Scientist: How does a small helical binder grip a site where exposed backbone and charged side chains lie beside aromatic rings? Polar groups that give up water need new partners. Our target is the bacterial endoribonuclease HigB, and the minibinder has 85 residues.

The target sequence is: MTIKSFASKKIKKFFETGQRGKISPQHARKLSHILDHIDAANDLIDVNFPGSNFHKLKGKLKDFYSIHVSGNWVVIFRFKNGNAYDIDYLDYH

The starting binder is: SEEAELAAALERMRPALKDSAEARARFLELFFGEHPEVAARMGKPPEELVEKEQFSNFLGALARNADIYAPYLGEIRRIFEEVRQ

Backbone model:
């Protein structure tokens, strides 16, 4: 599985360069590990780690999966043809 | 710090290797050949990582994990100088 696209320019820059921008230092470490897990996973089940609350979303986001970061913050992504798309990082309450 | 020096080196490499798939391939061949533990951590074959965007993501992974990769700074610099000739 490979990350093919991002919905957020901020997280794309962080993934590609390590530059946090406005991402909090507290979240940056865990966010980096989550992104590395997604990008290195053999399939979706490998993304489900303890504390991730990994699950498929419903409703308008039904094509997205969610991974918990901290508080209300999650990483979401689409899974298509064995790859991850439209990575986003948002406050989901 | 060595982590800051690593980040700076990677940012110099990014534009320098951007337009040469051959140079990117040689970098991966040499670096993973000498350091198979890094290849194992990346979990991707060199032929996938040689693509321009994937190579950029590879450099980003090194930068985001500088606590692990700062000890490799000397090797990274040496290999970079070798492949850009």
């Amino acid at each position: 599985m490979t990350i093919k696209s991002f919905a957020s320019k901020k997280i794309k820059k962080f993934f590609e360069t390590g530059q946090r921008g406005k991402i909090s230092p507290q979240h940056a470490r865990k966010l980096s590990h989550i992104l590395d897990h997604i990008d290195a996973a053999n399939d979706l089940i490998d993304v489900n780690f303890p504390g991730s609350n990994f699950h498929k979303l419903k409703g308008k986001l039904k094509d997205f999966y969610s991974i918990h970061v901290s508080g209300n913050w999650v990483v979401i992504f689409r899974f298509k043809n064995g790859n991850a798309y439209d990575i986003d990082y948002l406050d989901y309450h | 710090s060595e982590e800051a020096e690593l980040a700076a080196a990677l940012e110099r490499m990014r534009p320098a290797l951007k337009d040469s798939a051959e140079a990117r391939a040689r970098f991966l061949e040499l670096f993973f050949g000498e350091h198979p533990e890094v290849a194992a951590r990346m979990g991707k074959p060199p032929e996938e990582l040689v693509e321009k965007e994937q190579f950029s993501n590879f450099l980003g992974a090194l930068a985001r994990n500088a606590d692990i990769y700062a000890p490799y700074l000397g090797e990274i610099r040496r290999i970079f100088e070798e492949v850009r000739q």

Colleague: All structures and binding outcomes here are computed predictions, not measurements. At the start, binder Arg14 and Lys44 reach target backbone, binder Asn57 rests against target Phe15, binder Arg64 and Asn65 share target Asp36, and binder Asp67 pairs with target Arg29.

Scientist: The first candidate makes p.Gln54Thr and p.Ala63Val in the binder's helix 5. Gln54 grazes target Thr2 and Ile3, and Ala63 grazes target Thr17. Would these changes compromise the hold?

Colleague: Unlikely; it is predicted to tighten, making this the current lead. Thr54 has no lasting contact, while Val63 sits against target Gly18. Binder Arg14, Ser56 and Arg64 gain hydrogen bonds to target backbone, while binder Glu48 and Gly60 lose their bonds to the target. Valine may fill space beside the glycine, but neither change is tested alone.

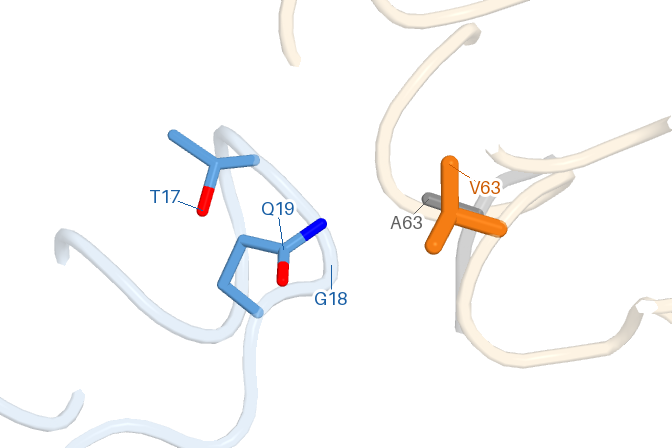
The change p.Ala63Val near target Thr17, Gly18 and Gln19, with the old side chain gray, the new one orange and target residues blue. The close-ups each come from a single predicted structure, whose polar contacts are dashed; some don't hold up in repeat predictions, and the text doesn't count them.

Scientist: Binder Arg64 lies against target Phe14, Phe15, Gly18 and Ser32, bonds to backbone and the serine, and forms a salt bridge with target Asp36. Beside it, Val63 covers target Gly18. Do p.Val63Ser and p.Arg64Val render the binder less effective?

Colleague: Yes, far less effective in the prediction, with no reliable placement on the target. Valine cannot replace arginine's polar bonds, a plausible cause, though the serine may contribute.

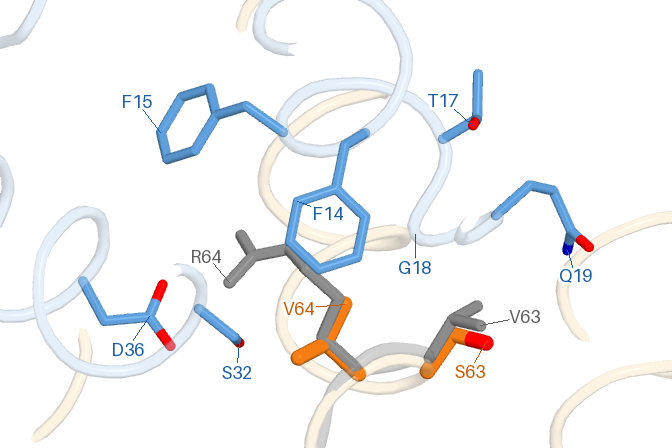
The changes p.Arg64Val and p.Val63Ser, overlaid on the earlier pose, near target Phe14, Phe15, Gly18, Ser32 and Asp36.

Scientist: Binder Asn65, in a loop, hydrogen-bonds to target Asp36, while Leu73 in helix 6 has no regular target partner. Briefly: p.Asn65Gln with p.Leu73Ala, and binding?

Colleague: The pair severely impairs predicted binding, leaving the arrangement uncertain. Glutamine may overshoot the aspartate, or the smaller alanine may loosen the binder's own packing.

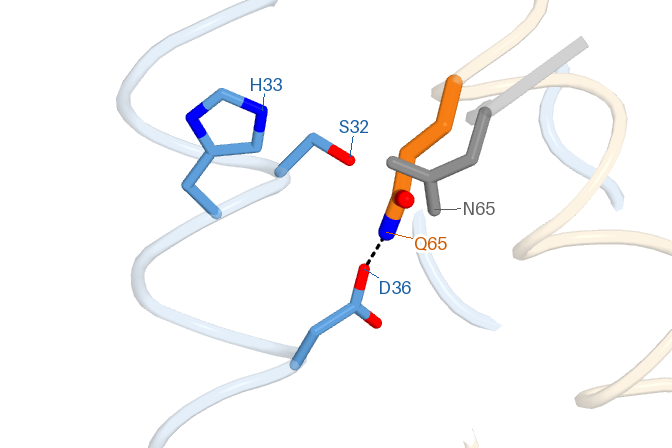
The change p.Asn65Gln beside target Ser32, His33 and Asp36.

Scientist: Binder Glu11 in helix 1 skims target Thr17 and Gln19, and Asn57 in helix 5 leans on target Phe15. How would you describe the impact of p.Glu11Asn with p.Asn57Gln?

Colleague: Strongly negative, most likely, and no dependable complex is predicted. The longer amide might fit poorly against the ring, but its effect cannot be separated from the other change.

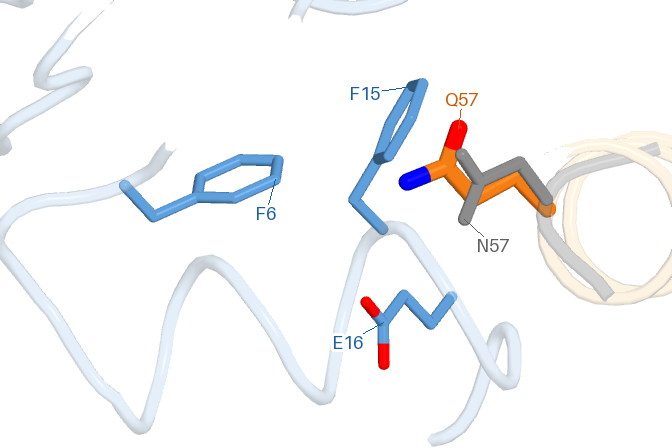
The change p.Asn57Gln, overlaid on the earlier pose, near target Phe6, Phe15 and Glu16.

Scientist: The binder's loop residue Lys44 bonds to target Thr2 and the backbone of Met1 and Asp39, also pairing with that aspartate's charge. Binder Ser56 bonds to target Glu16's backbone. Would p.Lys44Leu with p.Ser56Gln compromise the hold?

Colleague: Yes, a large loss is expected, with no clear docking position. Leucine offers neither charge nor side-chain hydrogen bonds, and glutamine may be too long to replace serine.

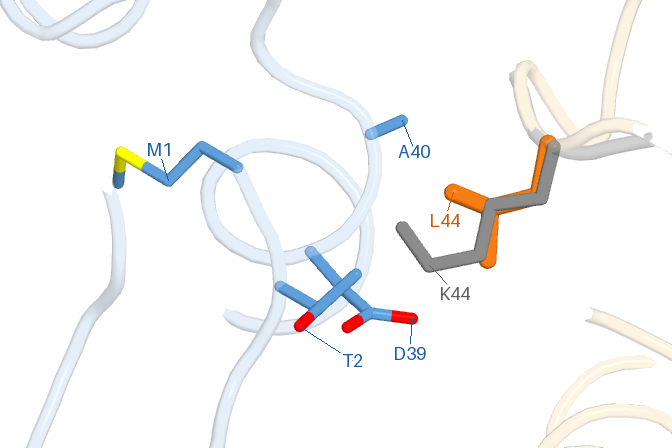
The change p.Lys44Leu among target Met1, Thr2, Asp39 and Ala40.

Scientist: Do p.Lys44Tyr and p.Arg64Tyr, replacing the partners of target Asp39 and Asp36 respectively, render the binder less effective?

Colleague: Yes, much less effective as modelled, and its position is unresolved. Removing positive charge opposite both aspartates probably costs more than aromatic rings can repay.

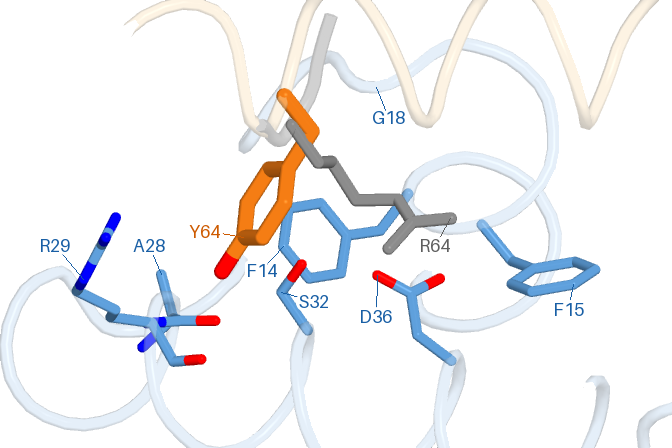
The change p.Arg64Tyr, overlaid on the earlier pose, near target Phe14, Phe15, Ser32 and Asp36.

Scientist: Binder Asn57 meets target Phe15, and Asp67 in helix 6 forms a salt bridge with target Arg29. Briefly: p.Asn57Thr with p.Asp67Ala?

Colleague: They greatly impair computed binding, and no trustworthy contacts emerge. Alanine cannot keep the salt bridge, and branched threonine may suit the helix poorly; either could matter.

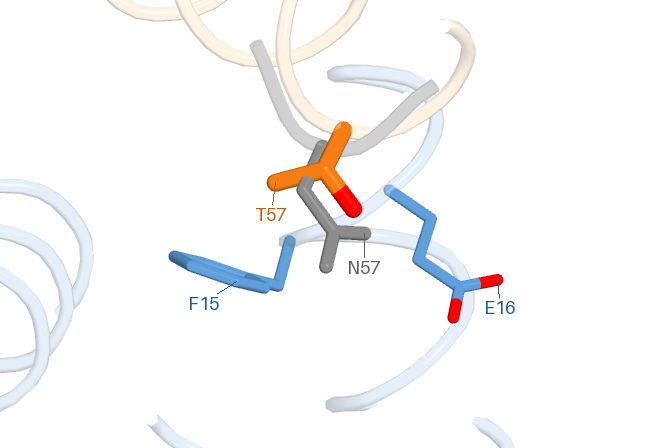
The change p.Asn57Thr beside target Phe15 and Glu16.

Scientist: How would you describe the impact of p.Arg64Tyr with p.Asp67Ala, at the binder positions that pair with target Asp36 and Arg29?

Colleague: Very negative, by prediction, without a settled binding geometry. The likely reason is that complementary charges along this target helix disappear together.

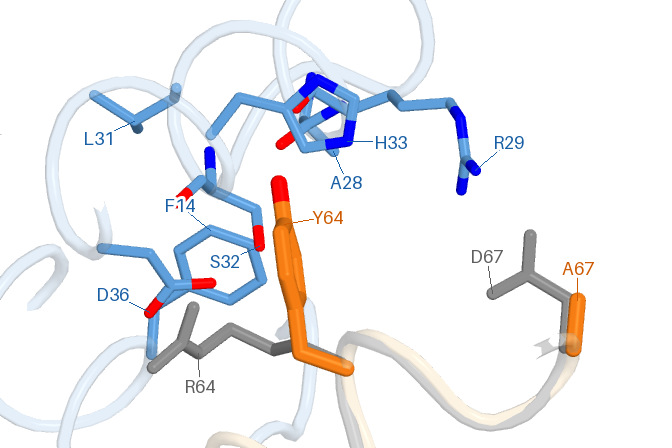
The changes p.Arg64Tyr and p.Asp67Ala, overlaid on the earlier pose, near target Phe14, Arg29, Ser32 and Asp36.

Scientist: Binder Val63 rests on target Gly18. Would p.Val63Arg alone compromise the hold?

Colleague: Yes, it is predicted to weaken, so the current lead stands. Arg63 only brushes target Thr17, and binder Ser56 loses its bond to target Glu16's backbone. In this setting, arginine seems to give up valine's packing without replacing it.

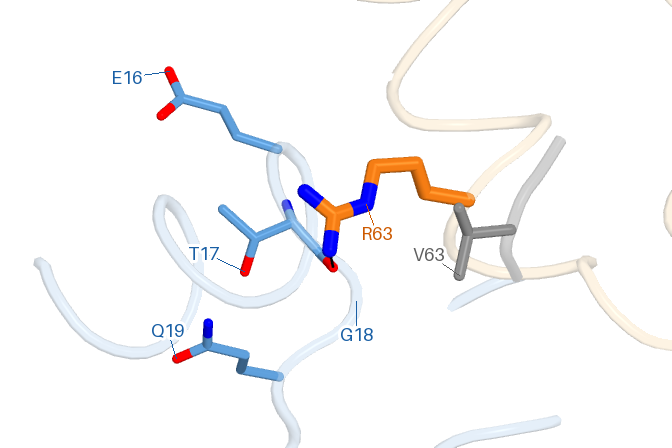
The change p.Val63Arg near target Glu16, Thr17, Gly18 and Gln19.

Scientist: In the binder's helix 5, Glu53 has no persistent target contact, and Ser56 bonds to target Glu16's backbone. Do p.Glu53Pro and p.Ser56Gln make binding less effective?

Colleague: Yes, less effective as computed. Pro53 stays unengaged, and Gln56 merely grazes target Glu16. Binder Glu48 and Gly60 regain their hydrogen bonds, but binder Arg14 lets go of target Thr17. Losing serine's short reach, or putting proline in the helix, may shift the fit.

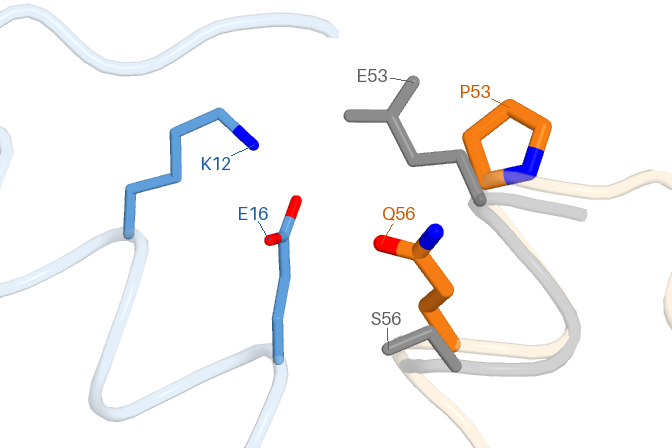
The changes p.Ser56Gln and p.Glu53Pro with target Lys12 and Glu16.

Scientist: Briefly: p.Asn57His, where the binder's asparagine lies against target Phe15?

Colleague: It improves predicted binding and is carried into the current lead. His57 contacts both target Phe15 and Glu16, so its flat ring probably supplies a broader packing surface. The gain comes despite lost hydrogen bonds from binder Arg14, Lys44 and Ser56 to target Thr17, Thr2 and Glu16, respectively.

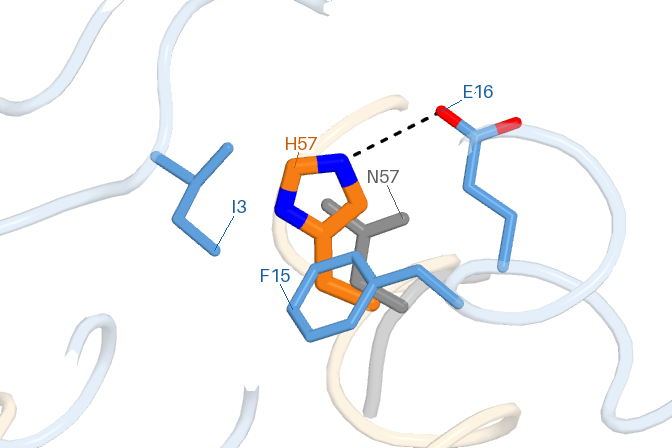
The change p.Asn57His near target Ile3, Phe15 and Glu16.

Scientist: Binder Glu53 now skims target Lys4, and Asn65 still bonds to target Asp36. What is the impact of p.Glu53Lys with p.Asn65Trp?

Colleague: Sharply negative, most likely; the prediction finds no convincing placement. Tryptophan may be too bulky for asparagine's polar niche, and the new lysine could repel target Lys4.

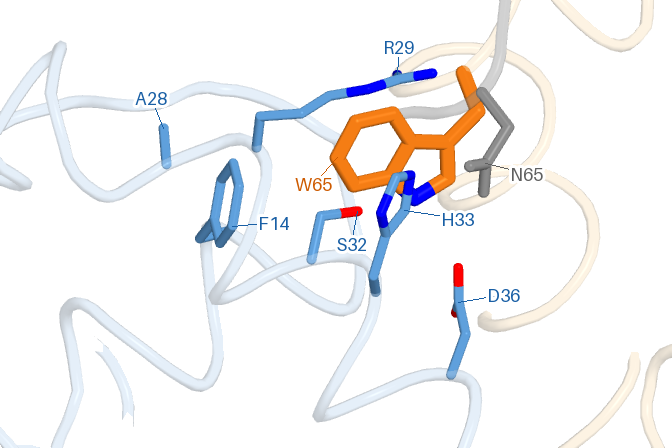
The change p.Asn65Trp, overlaid on the earlier pose, near target Arg29, Ser32, His33 and Asp36.

Scientist: Binder Arg64 retains its network around target Phe14, Phe15, Gly18, Ser32 and Asp36, and its backbone bonds to target Arg29. Would p.Arg64Val by itself compromise the hold?

Colleague: Yes, severely in the prediction, leaving no credible bound arrangement. This isolates position 64. A short hydrocarbon presumably cannot match arginine's combination of reach, hydrogen bonding and charge.

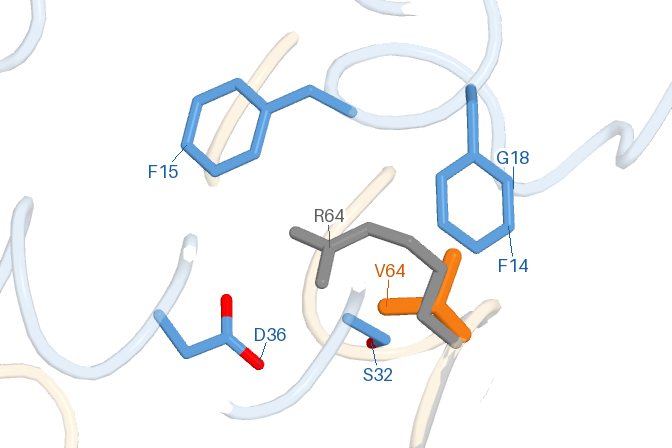
The change p.Arg64Val, overlaid on the earlier pose, among target Phe14, Phe15, Gly18, Ser32 and Asp36.

Scientist: Binder Arg14 in helix 1 bonds to target Glu16's backbone and touches Thr17. Binder Lys44 holds target Met1 and Asp39 and rests on Thr2. Do p.Arg14Lys and p.Lys44Tyr render the binder less effective?

Colleague: Yes, it is expected to be far less effective, and its contacts are uncertain. Tyrosine removes the charge facing target Asp39, while lysine keeps arginine's charge but not its bonding geometry. Both may contribute.

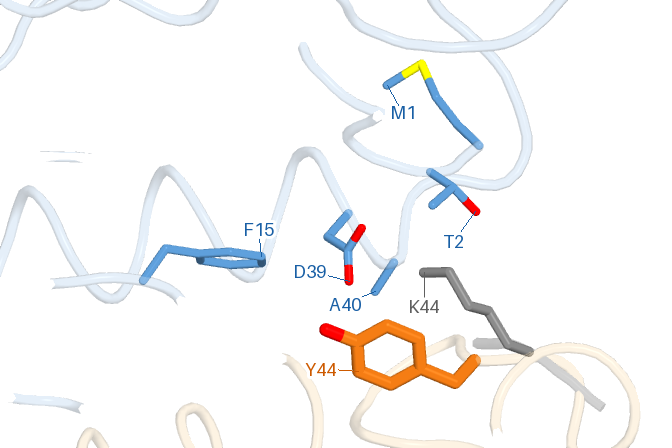
The change p.Lys44Tyr, overlaid on the earlier pose, near target Met1, Thr2, Phe15 and Asp39.

Scientist: Briefly: p.Lys44Ser with p.Asp67Glu, at the salt bridges to target Asp39 and Arg29?

Colleague: They badly impair modelled binding, with no well-defined complex. Short, neutral serine probably cannot do lysine's job. Glutamate preserves the negative charge, but this pair cannot tell us whether its extra length is tolerated.

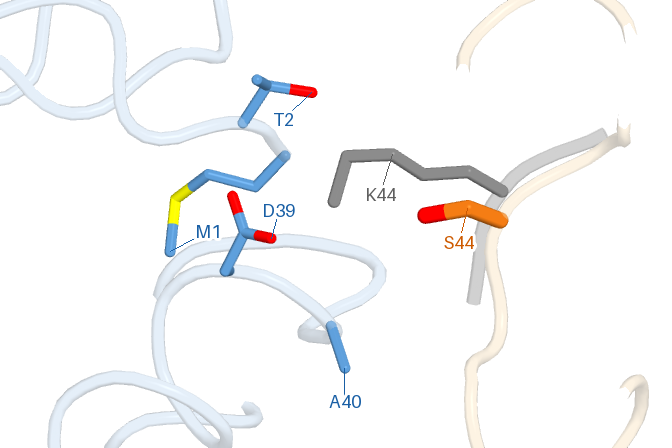
The change p.Lys44Ser, overlaid on the earlier pose, near target Met1, Thr2, Asp39 and Ala40.

Scientist: Binder Glu2 in helix 1 has no stable target contact, and Val63 now lies against target Thr17 and Gly18. How would you describe the impact of p.Glu2Ala with p.Val63Arg?

Colleague: Positive, by prediction, and both changes enter the current lead. Arg63 lies along target Gly18 and Gln19, and binder Ser56 recovers its bond to target Glu16's backbone. The same arginine was unfavorable earlier, so context appears to matter. Binder His57 may alter the seating, or removing Glu2 may help indirectly; the contacts do not settle which.

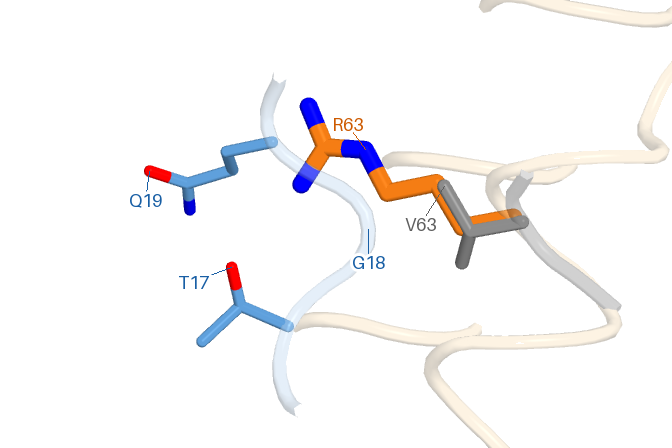
The change p.Val63Arg beside target Thr17, Gly18 and Gln19.

Scientist: Binder Ala9 in helix 1 has no consistent target partner, while Ala61 in helix 5 lightly touches target Phe15 and Asp36. Would p.Ala9Leu with p.Ala61Arg compromise the hold?

Colleague: Yes, the predicted loss is large. Leu9 remains unengaged, yet Arg61 presses against target Asp36 and forms a salt bridge with it. Those contacts do not explain the loss.

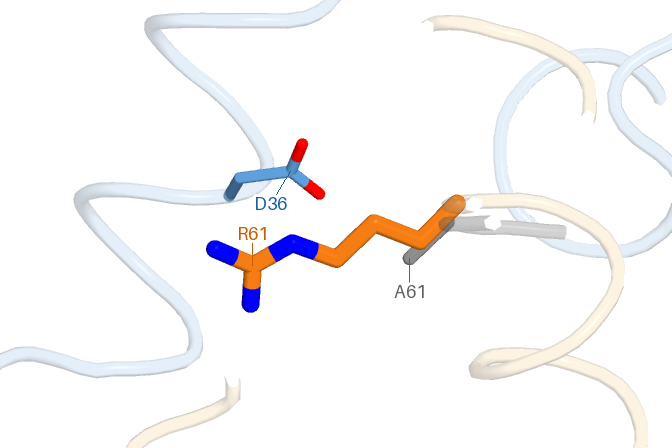
The change p.Ala61Arg beside target Asp36.

Scientist: Does p.Ala61Arg alone, replacing that light contact with target Phe15 and Asp36, render the binder less effective?

Colleague: Yes, far less effective as modelled, even without the leucine. Arg61 still touches target Asp36 but pairs with target Asp39, and binder Ser56 loses its bond to target Glu16. In both candidates, the large side chain may crowd an aspartate already served by binder Arg64 and Asn65. An added salt bridge need not improve a design.

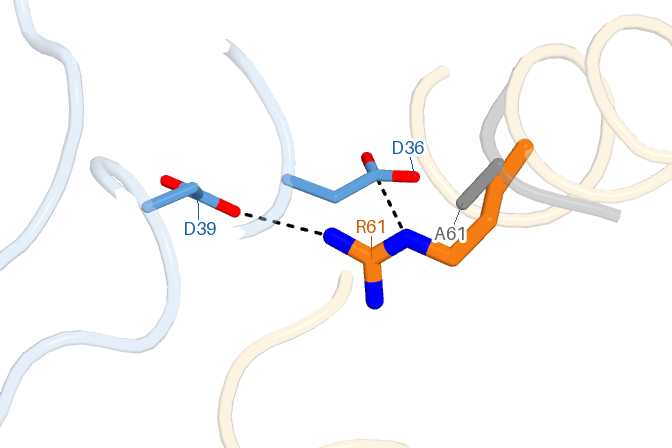
The change p.Ala61Arg with target Asp36 and Asp39.

Scientist: Which candidate is best overall?

Colleague: The one carrying p.Glu2Ala, p.Gln54Thr, p.Asn57His and p.Ala63Arg relative to the start. Its predicted binding is far better than the starting binder's, and its interface is modelled with confidence.

Its sequence is: SAEAELAAALERMRPALKDSAEARARFLELFFGEHPEVAARMGKPPEELVEKETFSHFLGALRRNADIYAPYLGEIRRIFEEVRQ

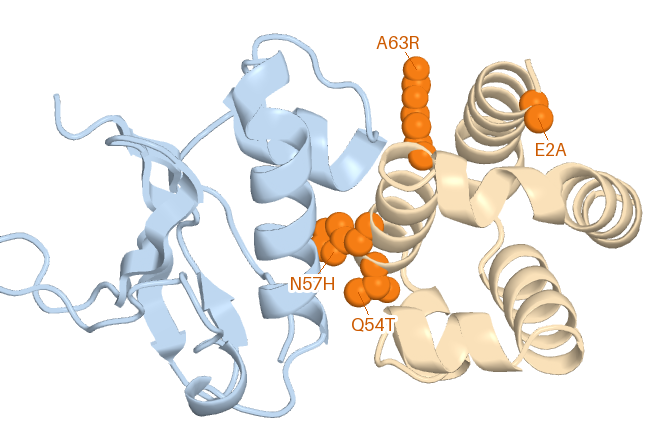
The whole final complex, with the target pale blue, the binder pale orange and side chains that differ from the start as orange spheres.

Scientist: So what does HigB want from a binder?

Colleague: The predictions most clearly favor arginine at binder position 64, lying against target Phe14, Phe15 and Gly18 while bonding to target Ser32 and Asp36. They also favor a histidine ring at binder position 57, against target Phe15 and Glu16, and small alanine over arginine at binder position 61. Binder position 63 does well when it packs against target Gly18, with valine or, depending on context, arginine.

Around that center, they favor keeping the binder's long, positive Lys44 and Arg14 and its short Ser56 as donors to target backbone, its compact amide Asn65 for target Asp36, and its acidic Asp67 for target Arg29. That evidence is less direct, because those positions change only in pairs. The predictions argue against stripping out these charges, altering the reach of the polar side chains, or adding bulk around target Asp36.